The starting design is a nanobody that sits against a metalloregulator of the ArsR/SmtB transcription factor family from Pelagibacterium. Structures and outcomes here are all computed, so every statement about binding is a prediction from a modelled interface. Residues are numbered sequentially along each chain, without an antibody scheme.

Target: MTEIGVIGANSVVSTQDRNSVIFTAISDPHRRAIVERLARNGPMTVGELSTPFAISAPAISRHLKVLEAAGVVRRTVDRQWRVCQLELAGLRQVRSWLETVLTAND

Starting design: EVQLVESGGGLVQAGGSLRLFCAASGFTSDIIGMAWLRQAPGKRREWVALIRRSGQIWYADSVKDRFTISRDNAKNTVSLQMNSLKPEDTAIYFCARRDGGEYSLWGQGTQVTVSS

Folding the sequences together gives this model.
Amino acid sequence: MTEIGVIGANSVVSTQDRNSVIFTAISDPHRRAIVERLARNGPMTVGELSTPFAISAPAISRHLKVLEAAGVVRRTVDRQWRVCQLELAGLRQVRSWLETVLTAND
Amino acid sequence: EVQLVESGGGLVQAGGSLRLFCAASGFTSDIIGMAWLRQAPGKRREWVALIRRSGQIWYADSVKDRFTISRDNAKNTVSLQMNSLKPEDTAIYFCARRDGGEYSLWGQGTQVTVSS
Repeated sequence: MTEIGVIGANSVVSTQDRNSVIFTAISDPHRRAIVERLARNGPMTVGELSTPFAISAPAISRHLKVLEAAGVVRRTVDRQWRVCQLELAGLRQVRSWLETVLTAND
Repeated sequence: EVQLVESGGGLVQAGGSLRLFCAASGFTSDIIGMAWLRQAPGKRREWVALIRRSGQIWYADSVKDRFTISRDNAKNTVSLQMNSLKPEDTAIYFCARRDGGEYSLWGQGTQVTVSS
């Protein structure tokens, strides 16, 4: 409940703009499942991430592109394979914002 | 049957070092992915370090630059050198086979306790 209508957000904080990008990227349950799997298992290839999801490999690839664009996932090259891993900085920034809200109400 | 057995755990003071070993029996000479994971009291098991079939090595952010995984394919062993240990490294440490990005064969675990 924070300041959708209140904001000078368009001029105030680039940090809040990044938070919106991060929240949008993880709003989808499949994208959250990908994030959780990477957190649990460490870096994984696209092929590894496609198994055993209930959705198709092309759909996984599209979700990964959204996560990469938001900076939640990054891809590196290991020889000829593309390996996905979490990029934690944005998630930690969102966590920091949440902690501010939660601490004010504790 | 194929088994993984961890060893080398124990009690160490903060700032100290410890080396864990994982011995595999029943494996062939095939190159496989291996990992170390840990589980602290009241927490989920989390990956710590992995070495992929390809030889690529990855570390969790919390242990990067302090822990080193190594693998000896000829002896079917994996080790984890842990330096600059902190109390938050206290956990049961497991080695596991990693295949297809998932963990399948697990050892029984070895306790590491870091005292302040």

The binder straddles the target's Asn41, Gly42 and Pro43, where a helix gives way to a loop. Framework Trp47 lies against all three, while Arg98, Gly101, Glu102 and Tyr103 of CDR3 hydrogen-bond to Asn41. Glu102 also pairs with target Arg37. In CDR2, Arg52 forms salt bridges with target Glu48 and Asp78, Ser54 and Gln56 also meet Asp78, and Trp58 rests on target Pro43 and Val83.

The first design, Q56K, replaces a glutamine lying against target Asp78. Under this change, predicted affinity moves upward. The lysine keeps that contact, and binder Ser54 now packs against target Arg79. No new salt bridge appears, but a positive charge probably suits this acidic spot. Q56K becomes the running best.

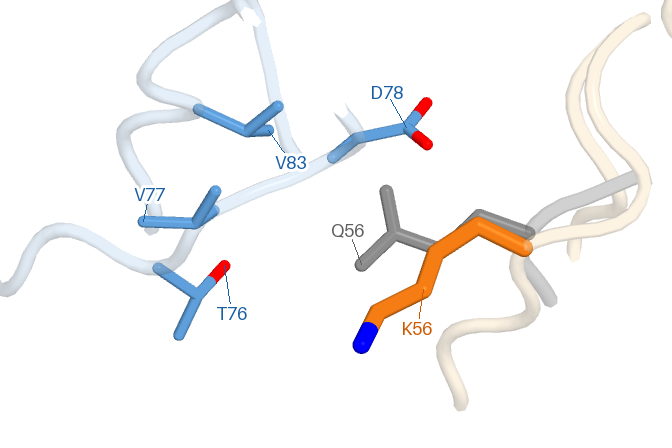
Q56K beside target Asp78 and Val83, with the old side chain gray, the new one orange and target residues blue. Each close-up shows one of several predicted models, with close polar atoms joined by dashes; the description keeps to bonds found in a majority of the models.

W58Q removes the indole that covers target Pro43 and Val83 and, in the running best, hydrogen-bonds to Gln85. The prediction is strongly unfavorable, and no reliable pose emerges. Glutamine can still form hydrogen bonds, so the broad nonpolar face is the likelier loss.

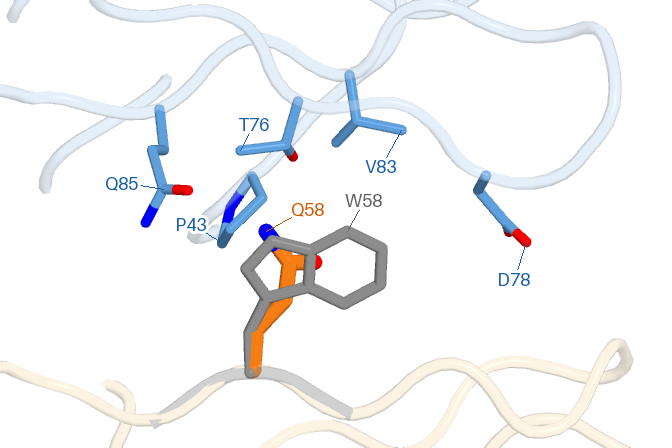
W58Q laid onto the earlier pose, near target Pro43, Val83 and Gln85.

The next design combines S54A, K56R and G100T. Ser54 hydrogen-bonds to target Asp78, Lys56 lies against it, and Gly100 grazes target Met44 and Glu48. Computed against the running best, the outcome is negative for binding. Arg56 gains a salt bridge with Asp78, but Ala54 cannot hydrogen-bond to it, and Thr100 adds little. The lost hydroxyl may outweigh the new ion pair, though the changes cannot be separated.

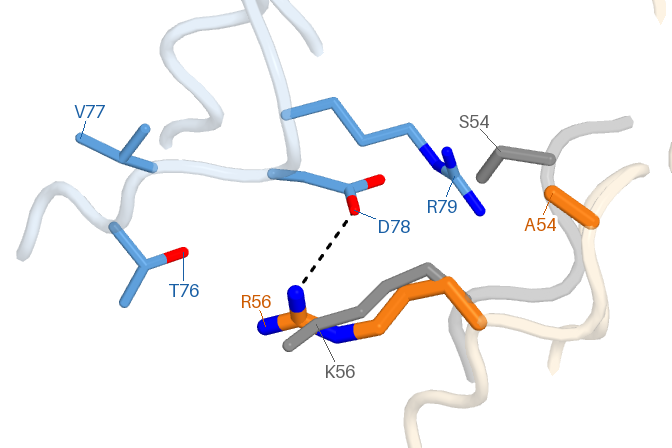
K56R and S54A beside target Asp78 and Arg79.

L50V shortens a CDR2 leucine that only brushes the target's Asn41, Gly42 and Pro43. With it, the modelled hold on the target loosens. Valine makes no lasting contact, and binder Ser54 loses target Asp78 and Arg79, suggesting that the leucine helps seat CDR2.

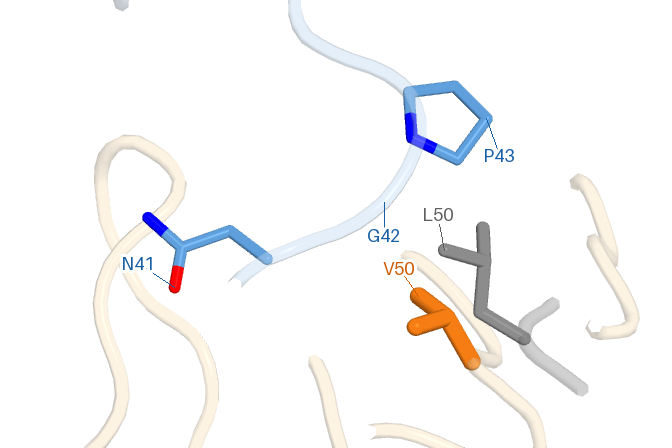
L50V near target Asn41, Gly42 and Pro43.

W58T, R98M and E102Q together replace the tryptophan over target Pro43, the arginine bonded to the backbone of target Asn41 and Pro43, and the glutamate bonded to Asn41. This variant is predicted to engage the target far less strongly than the running best. It has no dependable pose, as with the earlier loss of Trp58, although any of the three could contribute.

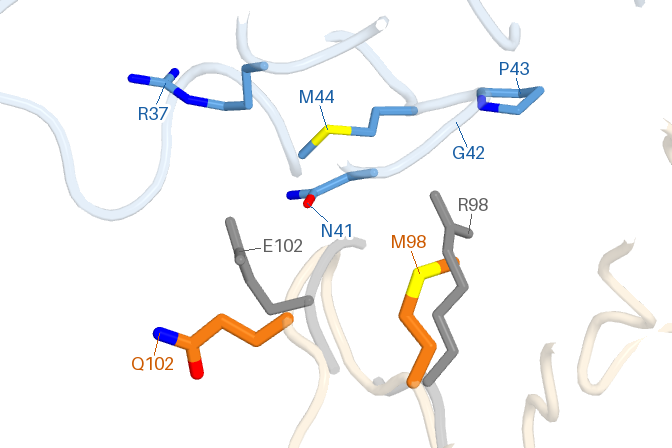
R98M and E102Q laid onto the earlier pose, near target Arg37, Asn41 and Pro43.

R98F, G100K and E102Y replace the same two hydrogen-bonding CDR3 residues and the glycine near target Glu48. Under these changes, expected affinity moves downward. Phe98 packs against Glu48, Lys100 and Tyr102 make only glancing contacts, and the backbone of binder Gly101 trades target Asn41 for Arg37. New bonds from binder Trp47 and Arg52 to the target backbone apparently do not make up for those lost.

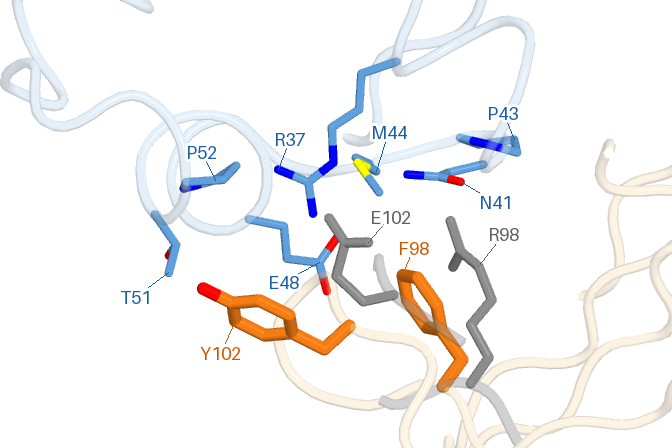
R98F and E102Y near target Arg37, Asn41, Pro43 and Glu48.

Y103R replaces a tyrosine that packs against target Asn41 and hydrogen-bonds to its backbone. The computed effect is very unfavorable. The arginine finds no stable partner, and the pose shifts: binder Arg52 and Ser54 lose target Asp78, while framework Arg44 approaches the like charge of target Arg92. Tyr103 thus seems to help orient the whole binder.

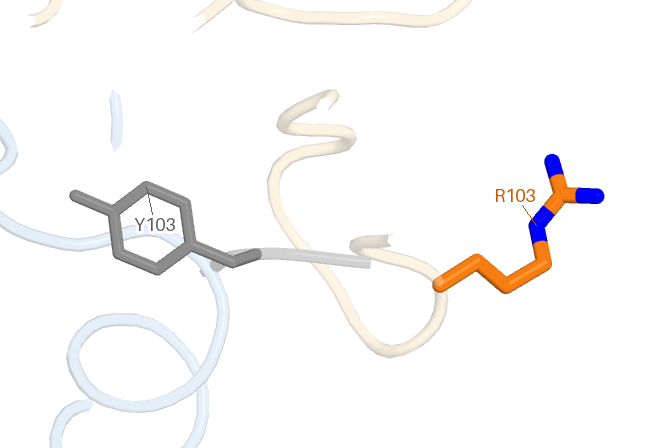
Y103R with the old binder laid onto the new pose, and no target residue close enough to draw.

S54F, E102N and Y103T alter the serine at target Asp78 and two partners of target Asn41. Relative to the running best, the computed outcome is strongly negative. Thr103 still bonds to Asn41 and Asn102 reaches target Arg37, but Phe54 has no lasting contact, and CDR2 gives up Asp78 for target Trp81. Disturbing both sides of the interface probably costs more than these contacts return.

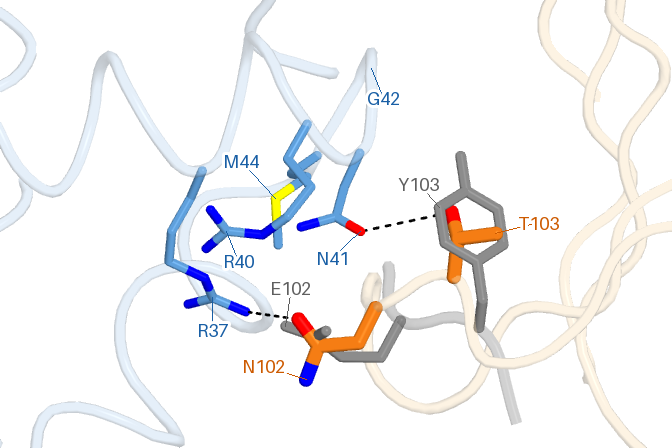
Y103T and E102N near target Arg37 and Asn41.

G100K, now alone, adds a long, charged side chain where glycine skims target Met44 and Glu48. The predicted hold is essentially unchanged. Lysine skims the same pair without forming a salt bridge, as expected of a peripheral position, and the change is not kept.

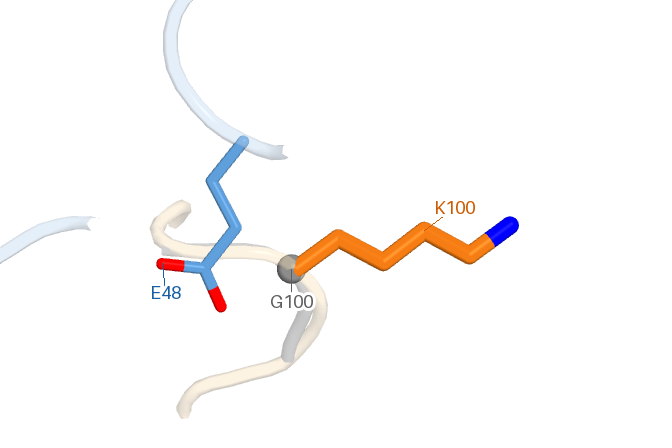
G100K near target Glu48.

K56T, G100M and E102W replace the lysine on target Asp78, that peripheral glycine and the glutamate at target Asn41. The variant engages the target less strongly in the model than the running best does. Thr56 hydrogen-bonds to Asp78 and binder Arg98 pairs with target Glu48, but the two larger side chains hardly reach the target. Losing the charge at position 56 is one plausible cost.

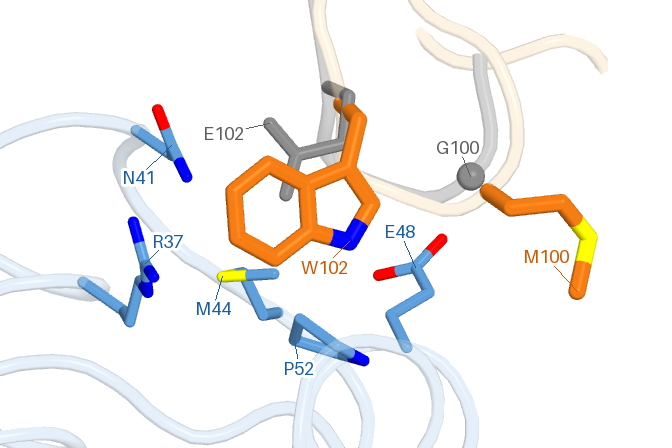
E102W and G100M near target Arg37, Asn41 and Glu48.

R98S removes the guanidinium group that bonds to the backbone of target Asn41 and Pro43. Under this change, predicted affinity moves sharply downward. Serine only grazes target Glu48, and binder Gly101 also lets go of Asn41. The side chain is probably too short to reach the loop's carbonyls.

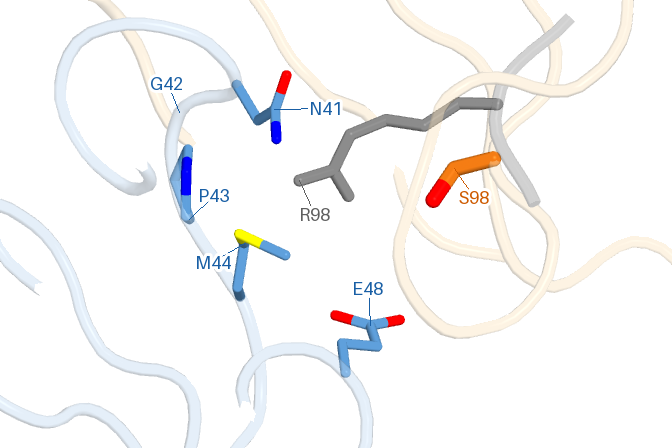
R98S near target Asn41, Pro43 and Glu48.

Y103L puts an aliphatic side chain in place of the phenol at target Asn41. This is predicted to be highly unfavorable, and the binder finds no convincing pose. Hydrophobic bulk evidently cannot replace a ring that both packs and hydrogen-bonds.

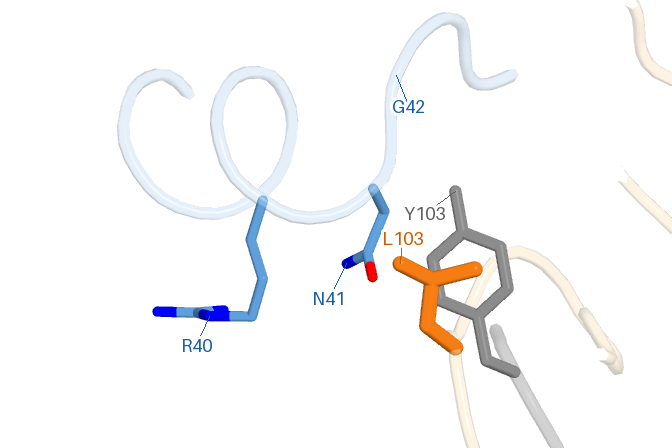
Y103L near target Arg40, Asn41 and Gly42.

R98L exchanges the arginine bonded to the target's loop backbone for a medium-sized nonpolar residue. Against the running best, the computed outcome is negative. Leucine just brushes target Met44 and Glu48, while binder Gly101 and Glu102 lose target Asn41 and binder Arg52 loses Asp78. The penalty is smaller than with serine, so bulk may help, but it supplies no hydrogen bonds.

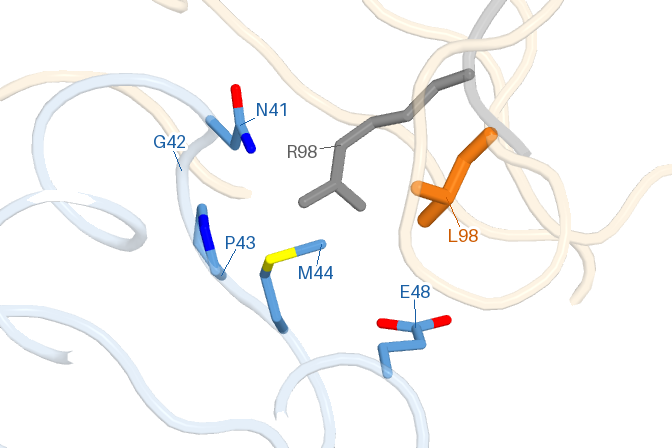
R98L near target Asn41, Pro43, Met44 and Glu48.

L50F, S54N and G101D change the leucine beside target Pro43, the serine at target Asp78 and the glycine whose backbone bonds to target Asn41. With them, the modelled hold loosens greatly. Yet Phe50 packs on Pro43, Asn54 keeps the bond to Asp78, and Asp101 forms a salt bridge with target Arg37. The contacts do not readily explain the result, though Asp101 also lies against the like-charged target Glu48.

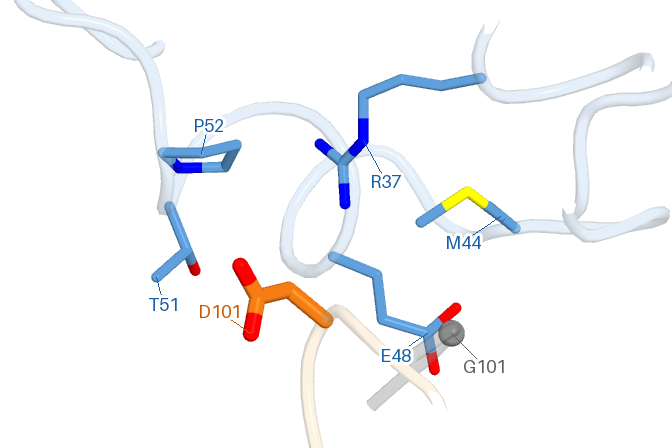
G101D near target Arg37, Glu48 and Thr51, with the old binder laid onto the new pose.

S29V, G33V and E102R change two CDR1 residues with no regular target contact and the glutamate bonded to target Asn41. This variant is predicted to engage the target more strongly than the running best. Of the new residues, only Val33 touches the target, lightly, at Glu48. However, binder Trp47 gains packing and a backbone hydrogen bond with target Arg40, Leu50 settles on target Gly42, and Gly101 bonds to target Arg37 instead of Asn41. The benefit may come from a small reseating, and no single change can be credited. All three join Q56K in the running best.

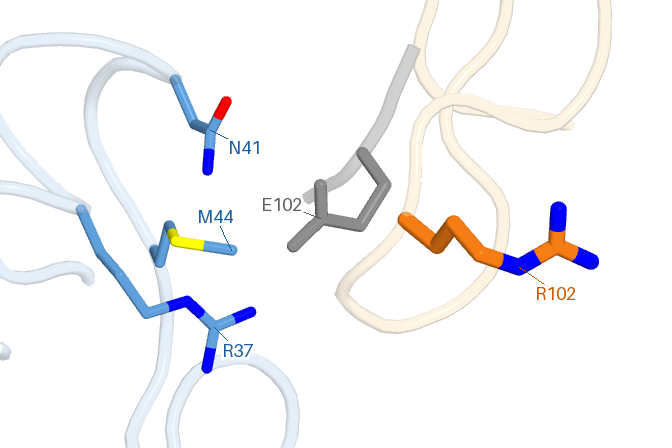
E102R near target Arg37, Asn41 and Met44.

L50Q, S54H and Y103V replace the leucine now packed on target Gly42 and Pro43, the serine at target Asp78 and the tyrosine at target Asn41. Under these changes, expected affinity moves steeply downward, and no pose can be trusted. Positions 50 and 103 have each proved sensitive alone, so the losses may compound.

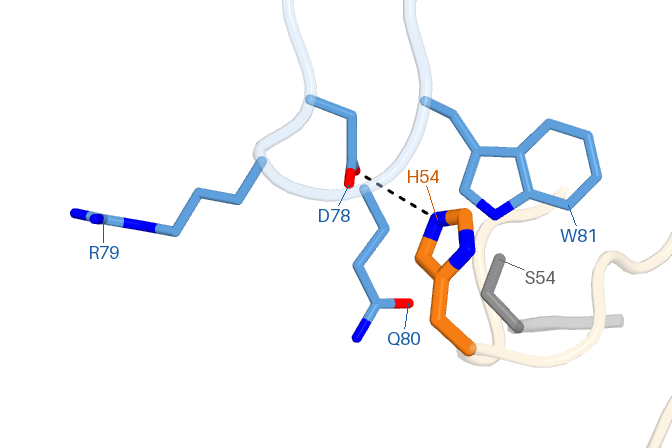
S54H near target Asp78, Arg79 and Trp81.

G101K adds a side chain to the glycine whose backbone bonds to target Arg37. The prediction is unfavorable. That bond disappears, lysine merely skims target Met44, Glu48 and Ser50, and binder Trp47 loses target Arg40. Glycine's small size or flexibility may let CDR3 sit properly.

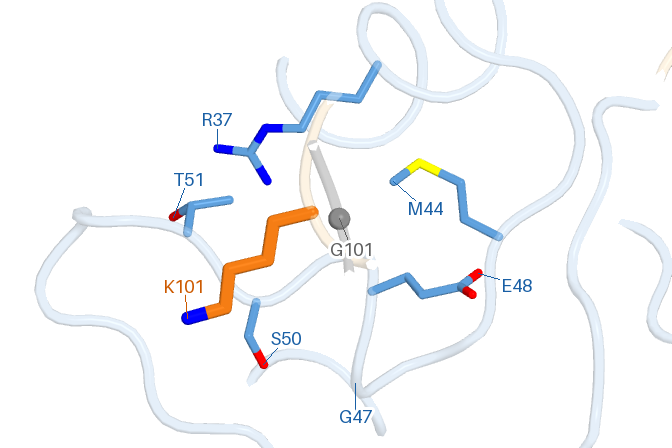
G101K near target Arg37, Met44, Glu48 and Ser50.

S54G, G100R and G101T alter the serine at target Asp78, the glycine near target Glu48 and the glycine at target Arg37. Computed against the running best, the outcome is negative for binding. Thr101 keeps the backbone bond and packs on target Glu48 and Thr51, but Gly54 loses Asp78 and Arg100 adds little. Binder Trp47 again leaves target Arg40, and Trp58 loses target Gln85, which suggests poorer seating.

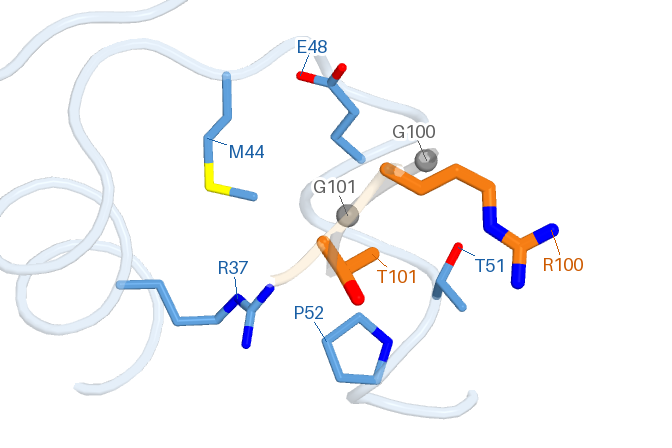
G101T and G100R near target Arg37, Glu48 and Thr51.

S54N, G101I and Y103F replace the serine at target Asp78, the glycine at target Arg37 and the tyrosine at target Asn41. With them, the predicted hold loosens markedly, leaving no credible pose. Phenylalanine lacks only the tyrosine's hydroxyl, but the accompanying changes prevent blaming that group alone.

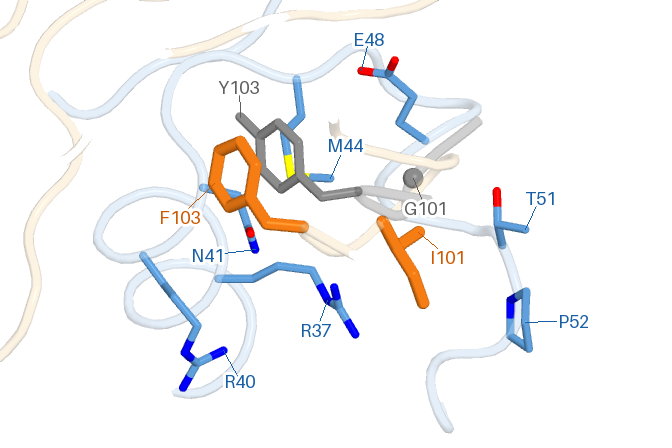
G101I and Y103F laid onto the earlier pose, near target Arg37, Asn41 and Glu48.

The best design overall carries S29V, G33V, Q56K and E102R. It is predicted to bind far better than the start, with moderate confidence in its interface.

Final design: EVQLVESGGGLVQAGGSLRLFCAASGFTVDIIVMAWLRQAPGKRREWVALIRRSGKIWYADSVKDRFTISRDNAKNTVSLQMNSLKPEDTAIYFCARRDGGRYSLWGQGTQVTVSS

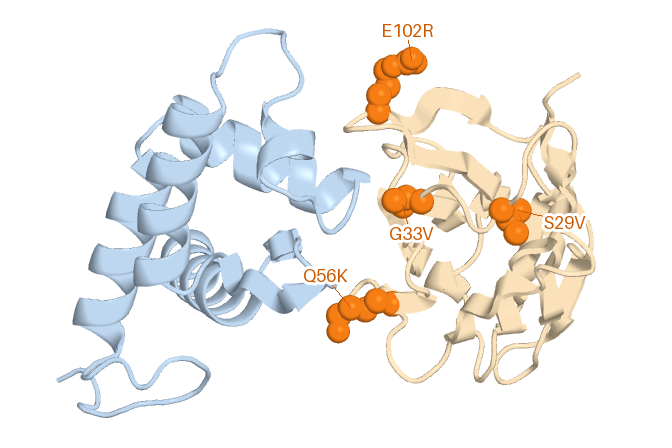
The final complex, with the target pale blue, the binder pale orange and side chains that differ from the start as orange spheres.

The predictions favor a binder that clasps the target from Asn41 to Pro43 with both hydrogen bonds and packing. Arg98 supplies long-reaching donors for the backbone, Tyr103 a ring and a hydrogen bond at Asn41, and Trp58 a broad aromatic face over Pro43 and Val83. Trp47, never varied, and Leu50 complete the nonpolar cover. The target's acidic Glu48 and Asp78 appear to suit positive partners, here Arg52, Arg98 and Lys56, with a small hydroxyl at binder position 54, although that position was changed only in combination.

Binder position 101 is best left as glycine, whereas position 100 tolerates lysine and position 102 need not be acidic. The predictions argue against replacing Trp58, Arg98 or Tyr103, against shortening Leu50, and against adding salt bridges or bulk at the edge at the expense of the binder's seating on the central loop.